# Substitutions in a minibinder against a bacterial YdhG-like domain-containing protein

Target sequence: MRAADPDALVADHPARAEIDALRRLILAADPAIEEGVKWNAPSYRCGEWFATFHLRAKPGVQIILHRGAKVRPDGVAGIDDPKGLLQWLDPNRASVRFTTLVDIEAHAGAFQAILRQWLARL

Starting binder, 70 residues: DEVLDEISDELLFRILLYAGDIEKIRRYTRERYEELRREYLAAGEVTPEEMDAIWAEIERAIEAEERAAQ

In silico complex, binder last:
Amino acid sequence: MRAADPDALVADHPARAEIDALRRLILAADPAIEEGVKWNAPSYRCGEWFATFHLRAKPGVQIILHRGAKVRPDGVAGIDDPKGLLQWLDPNRASVRFTTLVDIEAHAGAFQAILRQWLARL
Amino acid sequence: DEVLDEISDELLFRILLYAGDIEKIRRYTRERYEELRREYLAAGEVTPEEMDAIWAEIERAIEAEERAAQ
């Protein structure tokens, strides 16, 4: 496991600009969110880890929303996603993918609204 | 080494995908590791020692997930 800060992990990534924009949006969604490195990727926690970049995804930039390590039998319910940003992988994990800065900017508010709802269900 | 990092990242991503379910983490991460080990050794891109070191790293990550699940 590489000991690195998030900047080192993304320094040479082809989608660096998109990743940096998303990192800022995640941190701006709530002041309690902390950035770190877990699973060799930029990851975010608010008491529990809940969002992680999948830096090797292609195409675009992928973020996995999740609920950390605890057993979660009931799944996440009641997320309002009117723009359809979430692709559900299982009841506790969803994927969000963006391709360009324009795409990210167009959906910034909707993405942050999803993050706040997700945080309420950690 | 970029090849070793690719393998580690793939396995750590598997742990993330099944976080909260230690049985699936252990089962699917081991299965994926064995697949990658066979493929990369056959391709001559890694050594058995490099793959053993990767598994040691991954096993520590699985143990950390198990402790976090308590």

The site on the YdhG-like target combined strand residues, including Thr52, Ile64 and Arg93, with loops bearing Trp39, His54, His66 and the positively charged Arg2 and Arg56. The binder met it mainly through helix 1, whose acidic beginning faced Arg2 and Arg56 and whose later, hydrophobic turns lay against Trp39 and Ile64.

All structures here were computed, and every statement about binding is a prediction from a modeled interface rather than a measurement. Each mutant was made from the best design so far, called the template, and compared with it.

## Leu17 to Phe, Glu65 to Phe and Ala68 to Glu

In the starting binder, the Leu17 backbone hydrogen-bonded to target Arg93. Glu65 formed a salt bridge with target Lys38 and rested on Trp39, while Ala68 grazed target Ala69 and Lys70. Together, the substitutions were predicted to weaken binding greatly.

Phe17 reached target Ile64 and Leu89, Phe65 lay against Trp39 and Ala69, and Glu68 took over the salt bridge. However, binder Gly20 lost its backbone hydrogen bond to target Ala69, so the added bulk may have displaced the binder's loop.

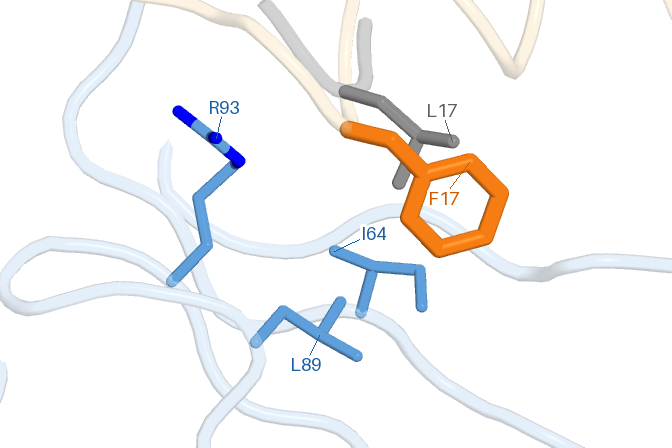
Leu17 to Phe near target Ile64, Leu89 and Arg93, with the old side chain gray, the new one orange and target residues blue. In every panel, a dashed line is a polar contact in that particular model; the description keeps to bonds found in a majority of the models.

## Asp9 to Gln, Phe13 to Gln and Ala68 to Ile

Binder Asp9 made salt bridges with target Arg2 and Arg56 and a hydrogen bond to Asn40. Phe13 packed against target His54 and Ile64, and Ala68 sat at the rim. The predicted loss was large, and the mutant could not be placed reliably on the target. Removing a charge and an aromatic ring together probably cost both electrostatic attraction and packing.

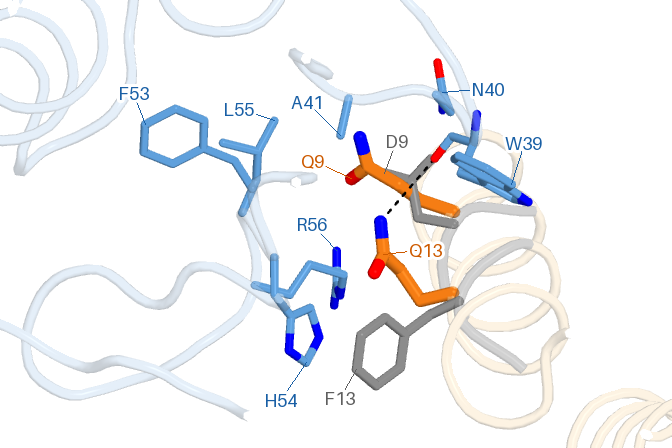
Asp9 to Gln and Phe13 to Gln, with target residues including Asn40, His54 and Arg56.

## Ala19 to Arg

Ala19, in the loop after the binder's first helix, hydrogen-bonded to target Arg93 through its backbone. With arginine there, the design was expected to be a much weaker binder. No dependable bound structure emerged to explain why, although this template's loop may have presented the long side chain poorly.

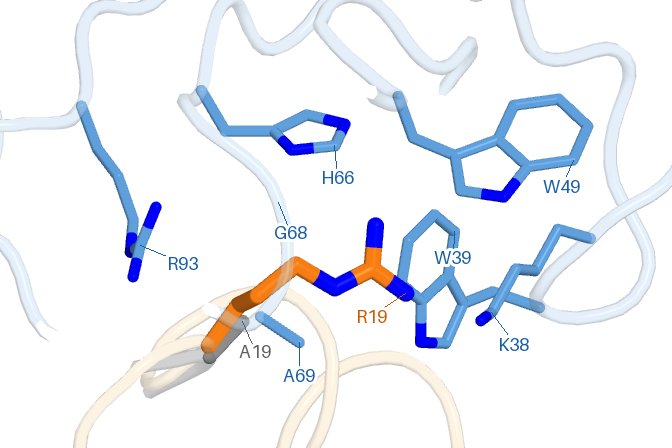
Ala19 to Arg laid onto the template's pose, near target Trp39, His66, Gly68 and Arg93.

## Asp5 to Glu, Asp9 to Asn and Leu17 to Trp

Binder Asp5 paired with target Arg2, Asp9 with Arg2 and Arg56, and the Leu17 backbone with Arg93. This combination brought a large predicted loss and left the binding arrangement uncertain. Neutralizing position 9 or crowding position 17 with an indole ring could each have contributed.

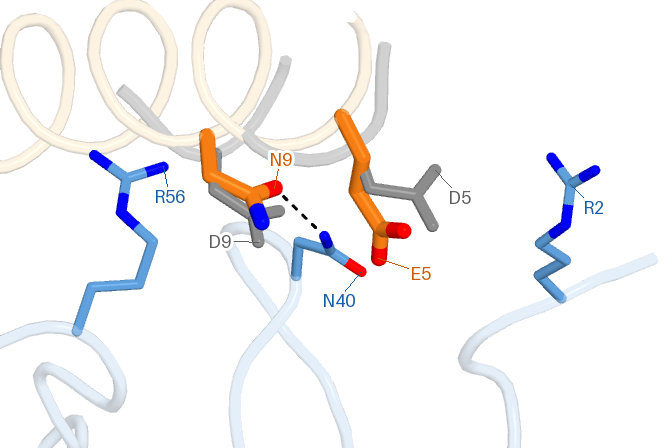
Asp9 to Asn and Asp5 to Glu beside target Arg2, Asn40 and Arg56.

## Glu6 to Asp and Leu16 to Phe

Binder Glu6 leaned on target Arg56, while Leu16 nestled among target Trp39, Thr52, Ile64 and His66. The pair of substitutions was predicted to weaken binding sharply. The new contacts could not be established, but a rigid phenyl ring may have been too large for the space that leucine filled.

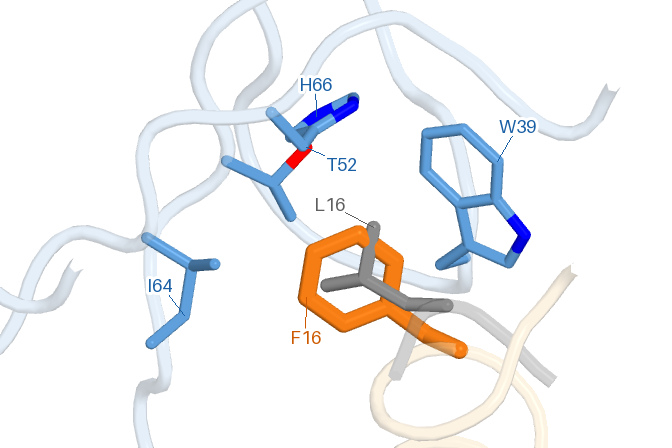
Leu16 to Phe among target Trp39, Thr52, Ile64 and His66.

## Phe13 to Asp

The ring of binder Phe13 covered target His54 and Ile64. Replacing it with aspartate gave a predicted loss.

Asp13 still touched His54 and formed a salt bridge with target Arg56, but no longer reached Ile64. Binder Glu2 and Glu6 lost their contacts with Arg56, and Leu16 exchanged target His66 for His54. The new acid apparently competed for an arginine that was already engaged, while giving up hydrophobic packing.

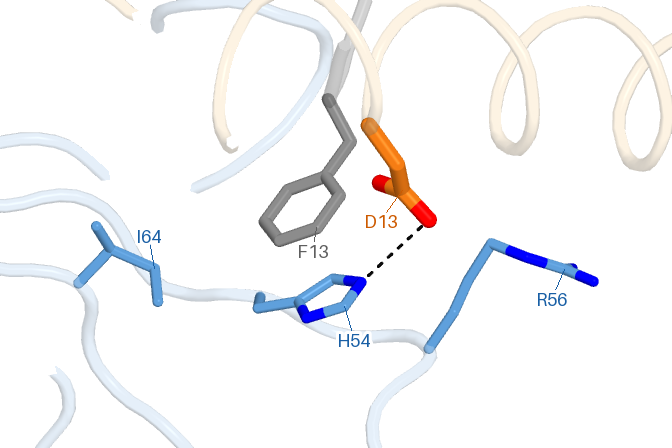
Phe13 to Asp with target His54, Arg56 and Ile64.

## Glu65 to Leu and Ala69 to Met

On binder helix 3, Glu65 contacted target Lys38 and Trp39, and the binder's Ala69 brushed the target's Ala69 and Lys70. A far weaker binder was expected from these substitutions, and its position on the target was unresolved. The extra hydrophobic surface presumably failed to repay the removal of a salt bridge.

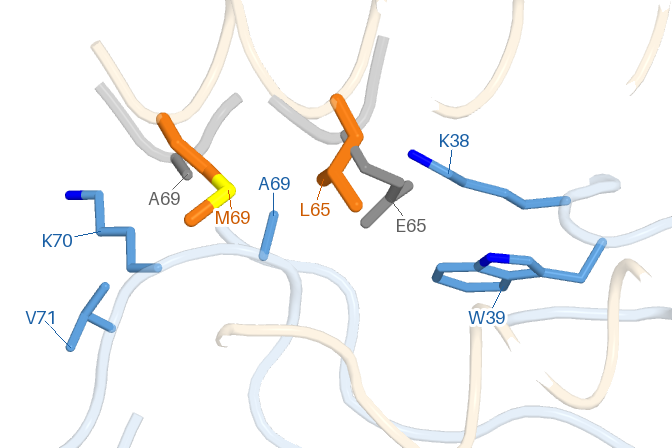
Glu65 to Leu and Ala69 to Met laid onto the template's pose, near target Lys38, Trp39, Ala69, Lys70 and Val71.

## Asp5 to Glu, Leu16 to Val and Gly20 to Leu

Binder Asp5 paired with target Arg2, Leu16 occupied the pocket beside target Trp39, and Gly20 bonded backbone to backbone with target Ala69. Binding was predicted to fall steeply, with no trustworthy model of the complex. Valine is shorter than leucine and less favorable in a helix, and replacing glycine restricts a loop's shape, so either change might have mattered.

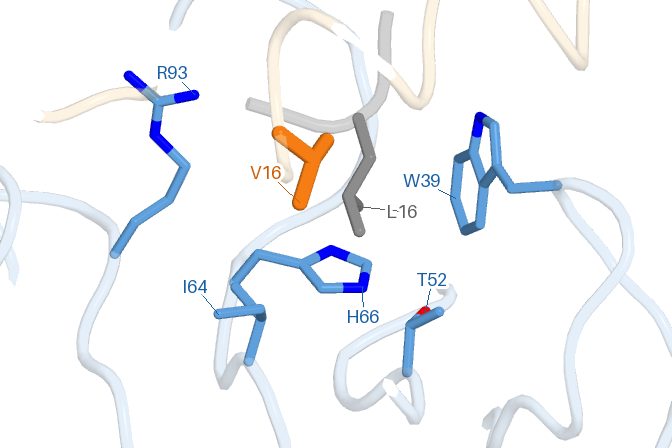
Leu16 to Val with target Trp39, Thr52, Ile64, His66 and Arg93.

## Leu16 to Phe and Tyr18 to Glu

Whereas binder Leu16 was surrounded by target side chains, Tyr18 only skimmed target Arg93. Changing both produced a large predicted loss and no settled binding mode. Phe16 had now fared poorly with different partners, which suggested a poor fit in the pocket without isolating it as the cause.

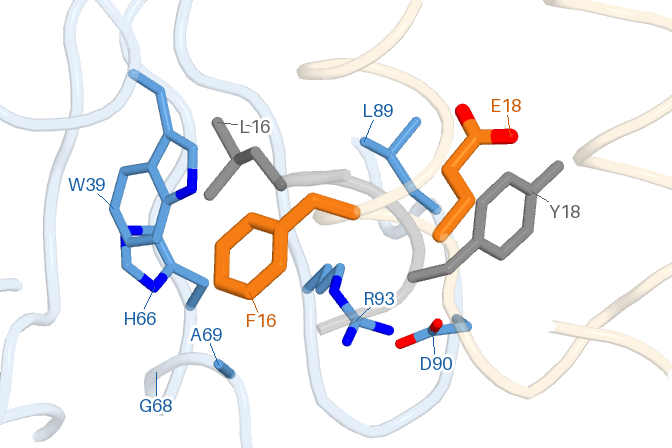
Leu16 to Phe and Tyr18 to Glu, with target residues including Trp39, His66, Leu89 and Arg93.

## Asp5 to Gln, Phe13 to Thr and Leu17 to Gln

In the template, Asp5 engaged target Arg2, Phe13 lay on His54 and Ile64, and the Leu17 backbone met Arg93. The mutant was expected to bind far more weakly. Its contacts were uncertain, but trading an acid and large nonpolar side chains for neutral polar ones probably loosened much of helix 1's hold.

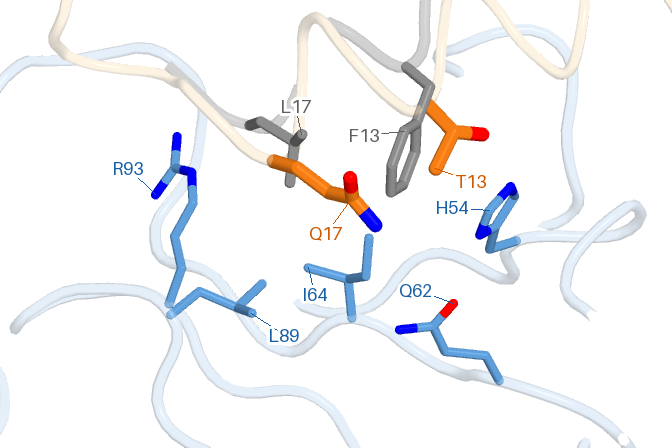
Leu17 to Gln and Phe13 to Thr near target His54, Gln62, Ile64, Leu89 and Arg93.

## Leu16 to Gln

Here binder Leu16, which touched target Trp39, Thr52, Ile64 and His66, was changed alone. That was enough for a large predicted loss, with no reliable placement of the binder. Glutamine is close to leucine in size, so the likely difficulty was burying a polar amide without suitable hydrogen-bond partners.

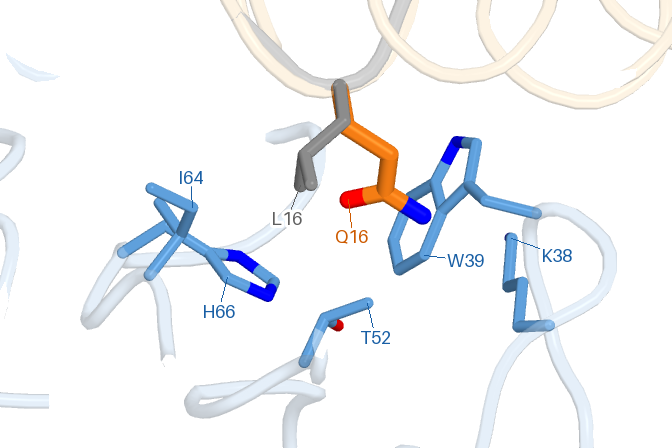
Leu16 to Gln laid onto the template's pose, among target Lys38, Trp39, Thr52, Ile64 and His66.

## Asp9 to Tyr

Binder Asp9 linked target Arg2, Asn40 and Arg56. Tyrosine in its place was predicted to weaken binding severely, and the bound geometry became unclear. A bulky neutral ring cannot form salt bridges and probably suited this compact, positively charged site badly.

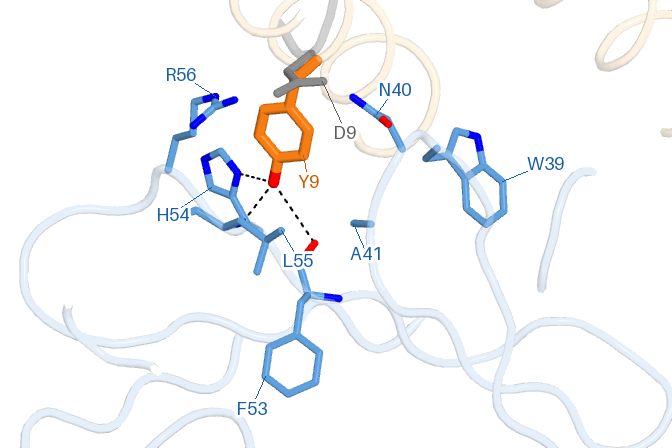
Asp9 to Tyr, with target residues including Trp39, Asn40, His54 and Arg56.

## Asp9 to Glu and Leu17 to Tyr

This mutant lengthened the binder's acid between target Arg2 and Arg56 and put a ring on residue 17, whose backbone met target Arg93. It was expected to be a much weaker binder and yielded no convincing complex. Keeping the charge was therefore no guarantee: glutamate may have overshot its partners, or tyrosine may have crowded the strands.

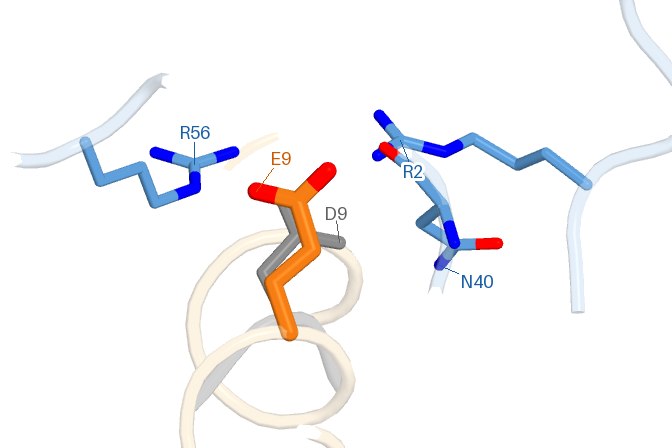
Asp9 to Glu laid onto the template's pose, beside target Arg2, Asn40 and Arg56.

## Glu2 to Asp and Asp9 to Asn

Binder Glu2 and Asp9 both formed salt bridges with target Arg56, and Asp9 also reached Arg2 and Asn40. The substitutions were predicted to weaken binding, so the starting design remained the template.

The shorter Asp2 made no lasting contact. Asn9 kept the hydrogen bond to Asn40 but lost the salt bridges, while binder Glu6 gained one with Arg56. An amide seemed able to preserve only part of aspartate's role.

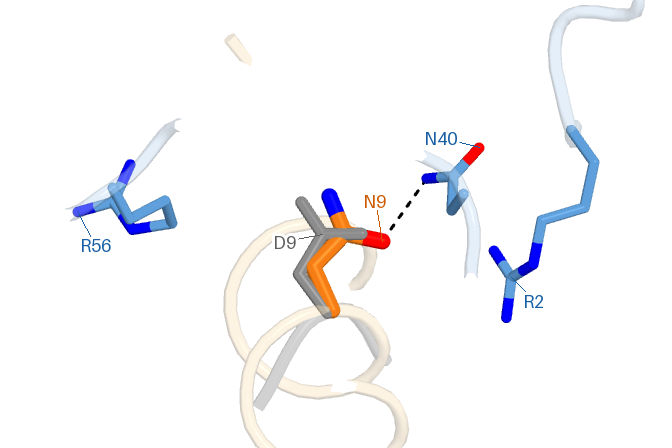
Asp9 to Asn with target Arg2, Asn40 and Arg56.

## Leu12 to Tyr and Gly20 to Pro

Binder Leu12 rested on target Trp39 and Asn40, and Gly20 hydrogen-bonded to the backbone of target Ala69. This pair was predicted to strengthen binding, and the mutant became the template.

Tyr12 kept the same neighbors. Pro20, which has no backbone NH, gave up the hydrogen bond and instead packed against target Ala69, Lys70 and Val71. Binder Glu6 also gained a salt bridge with target Arg56. Proline may have stiffened the loop in a useful shape, and tyrosine may have covered Trp39 better, but their contributions could not be separated.

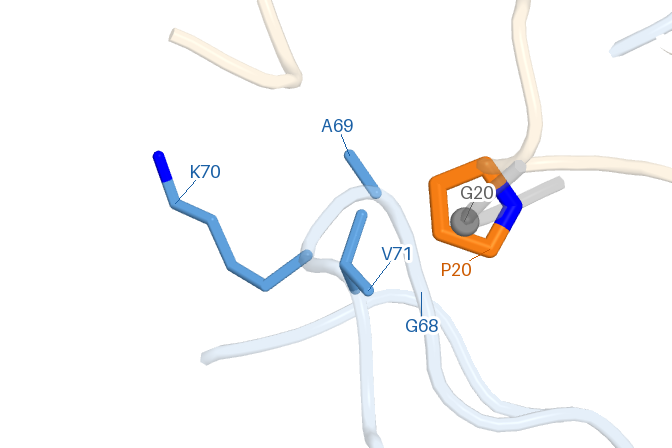
Gly20 to Pro against target Gly68, Ala69, Lys70 and Val71.

## Glu57 to Asp

Glu57, on binder helix 3, hydrogen-bonded to the backbone of target Met1. Predicted binding was essentially unchanged with aspartate, and the template kept Glu57. Asp57 made the same bond, perhaps because a chain terminus can adapt to either side-chain length.

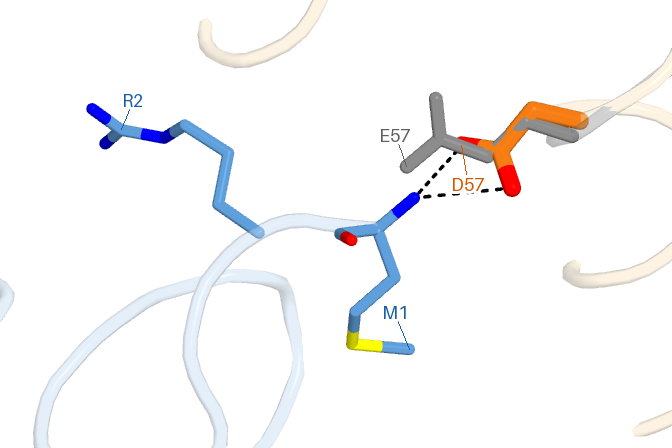
Glu57 to Asp near target Met1 and Arg2.

## Leu16 to Glu

Binder Leu16 still sat among target Trp39, Thr52, Ile64 and His66. Glutamate brought a large predicted loss, and no clear docking arrangement remained. Stripping water from a carboxylate is costly, so this result, like that for glutamine, pointed to a pocket that prefers a nonpolar occupant.

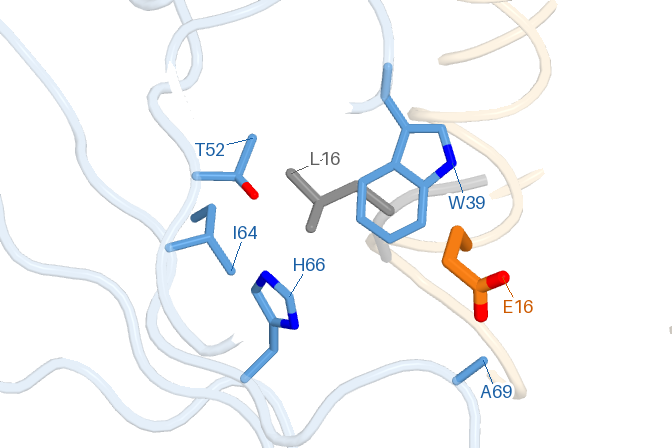
Leu16 to Glu with target Trp39, Thr52, Ile64, His66 and Ala69.

## Ala19 to Arg, alongside Tyr12 and Pro20

Binder Ala19, now followed by proline, still contacted target Arg93 through its backbone. On this template arginine gave a predicted gain and was carried forward.

Arg19 kept that bond, lay against target Trp39, and hydrogen-bonded to His66 and the backbone of Gly68. Binder Ser8 gained a hydrogen bond to target Asn40, while Glu65 lost its salt bridge with target Lys38. The same substitution had caused a large predicted loss in the starting design, and only Tyr12 and Pro20 distinguished the templates. Plausibly, the neighboring proline held the loop where arginine could reach its partners.

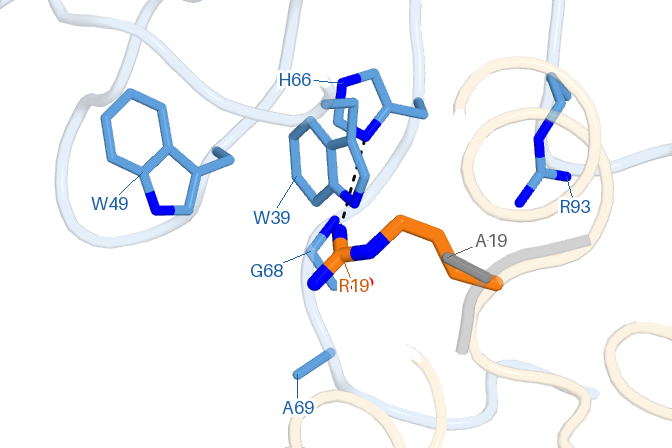
Ala19 to Arg among target Trp39, Trp49, His66, Gly68, Ala69 and Arg93.

## Asp5 to Glu, Leu17 to Met and Ala69 to Ser

Binder Asp5 paired with target Arg2, Leu17 offered its backbone to target Arg93, and binder Ala69 lightly touched target Ala69. The mutant was expected to be a stronger binder, and all three substitutions were kept.

Glu5 preserved the salt bridge, and Ser69 stayed peripheral. Met17 retained the backbone bond and added packing against target Ile64, Leu89 and Arg93, although binder Leu16 lost a backbone hydrogen bond to Arg93. Flexible methionine may have fitted the strands more easily than the aromatic or polar residues tried there, but position 17 was never changed alone.

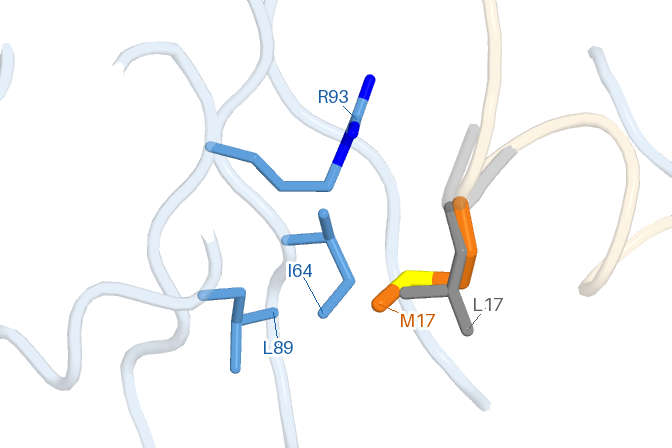
Leu17 to Met against target Ile64, Leu89 and Arg93.

## The final design and what the target wants

Best design overall: DEVLEEISDELYFRILMYRPDIEKIRRYTRERYEELRREYLAAGEVTPEEMDAIWAEIERAIEAEERASQ

This binder carried Asp5 to Glu, Leu12 to Tyr, Leu17 to Met, Ala19 to Arg, Gly20 to Pro and Ala69 to Ser. It was predicted to bind far more strongly than the starting design, and its interface was modeled with confidence.

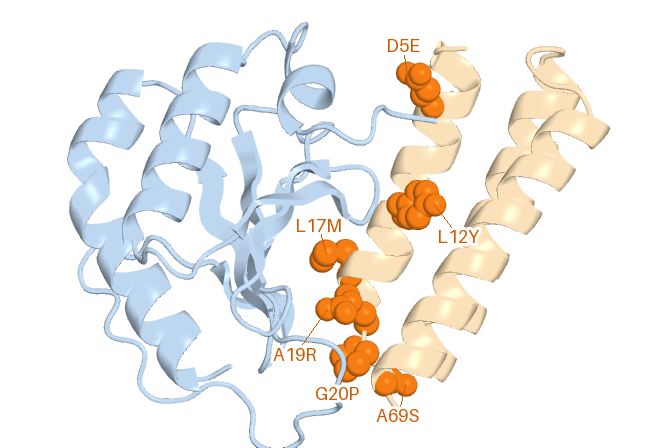
The final complex, with the target pale blue, the binder pale orange and side chains that differ from the start as orange spheres.

The predictions favored a hydrophobic center on binder helix 1: leucine at 16 in the pocket formed by target Trp39, Thr52, Ile64 and His66, phenylalanine at 13 over His54 and Ile64, and binder Tyr12 and Ile15 against target Trp39. Beside it, they favored acids at binder positions 2, 5, 6 and 9 facing target Arg2 and Arg56. Position 5 accommodated either acid, whereas every mutant lacking Asp9 lost predicted binding.

At the end of that helix, the preferred combination was a flexible, nonpolar Met17 on the target's strands, Pro20 against target residues 69 to 71, and Arg19 reaching target His66 and Gly68. The arginine helped only once Tyr12 and Pro20 were present.

The predictions argued against polar or charged residues at binder positions 13 and 16 and against removing the charge at 9. More tentatively, since these changes were only tried in combination, they also disfavored resizing Leu16, placing an aromatic ring at 17 and replacing Glu65 with a hydrophobic residue.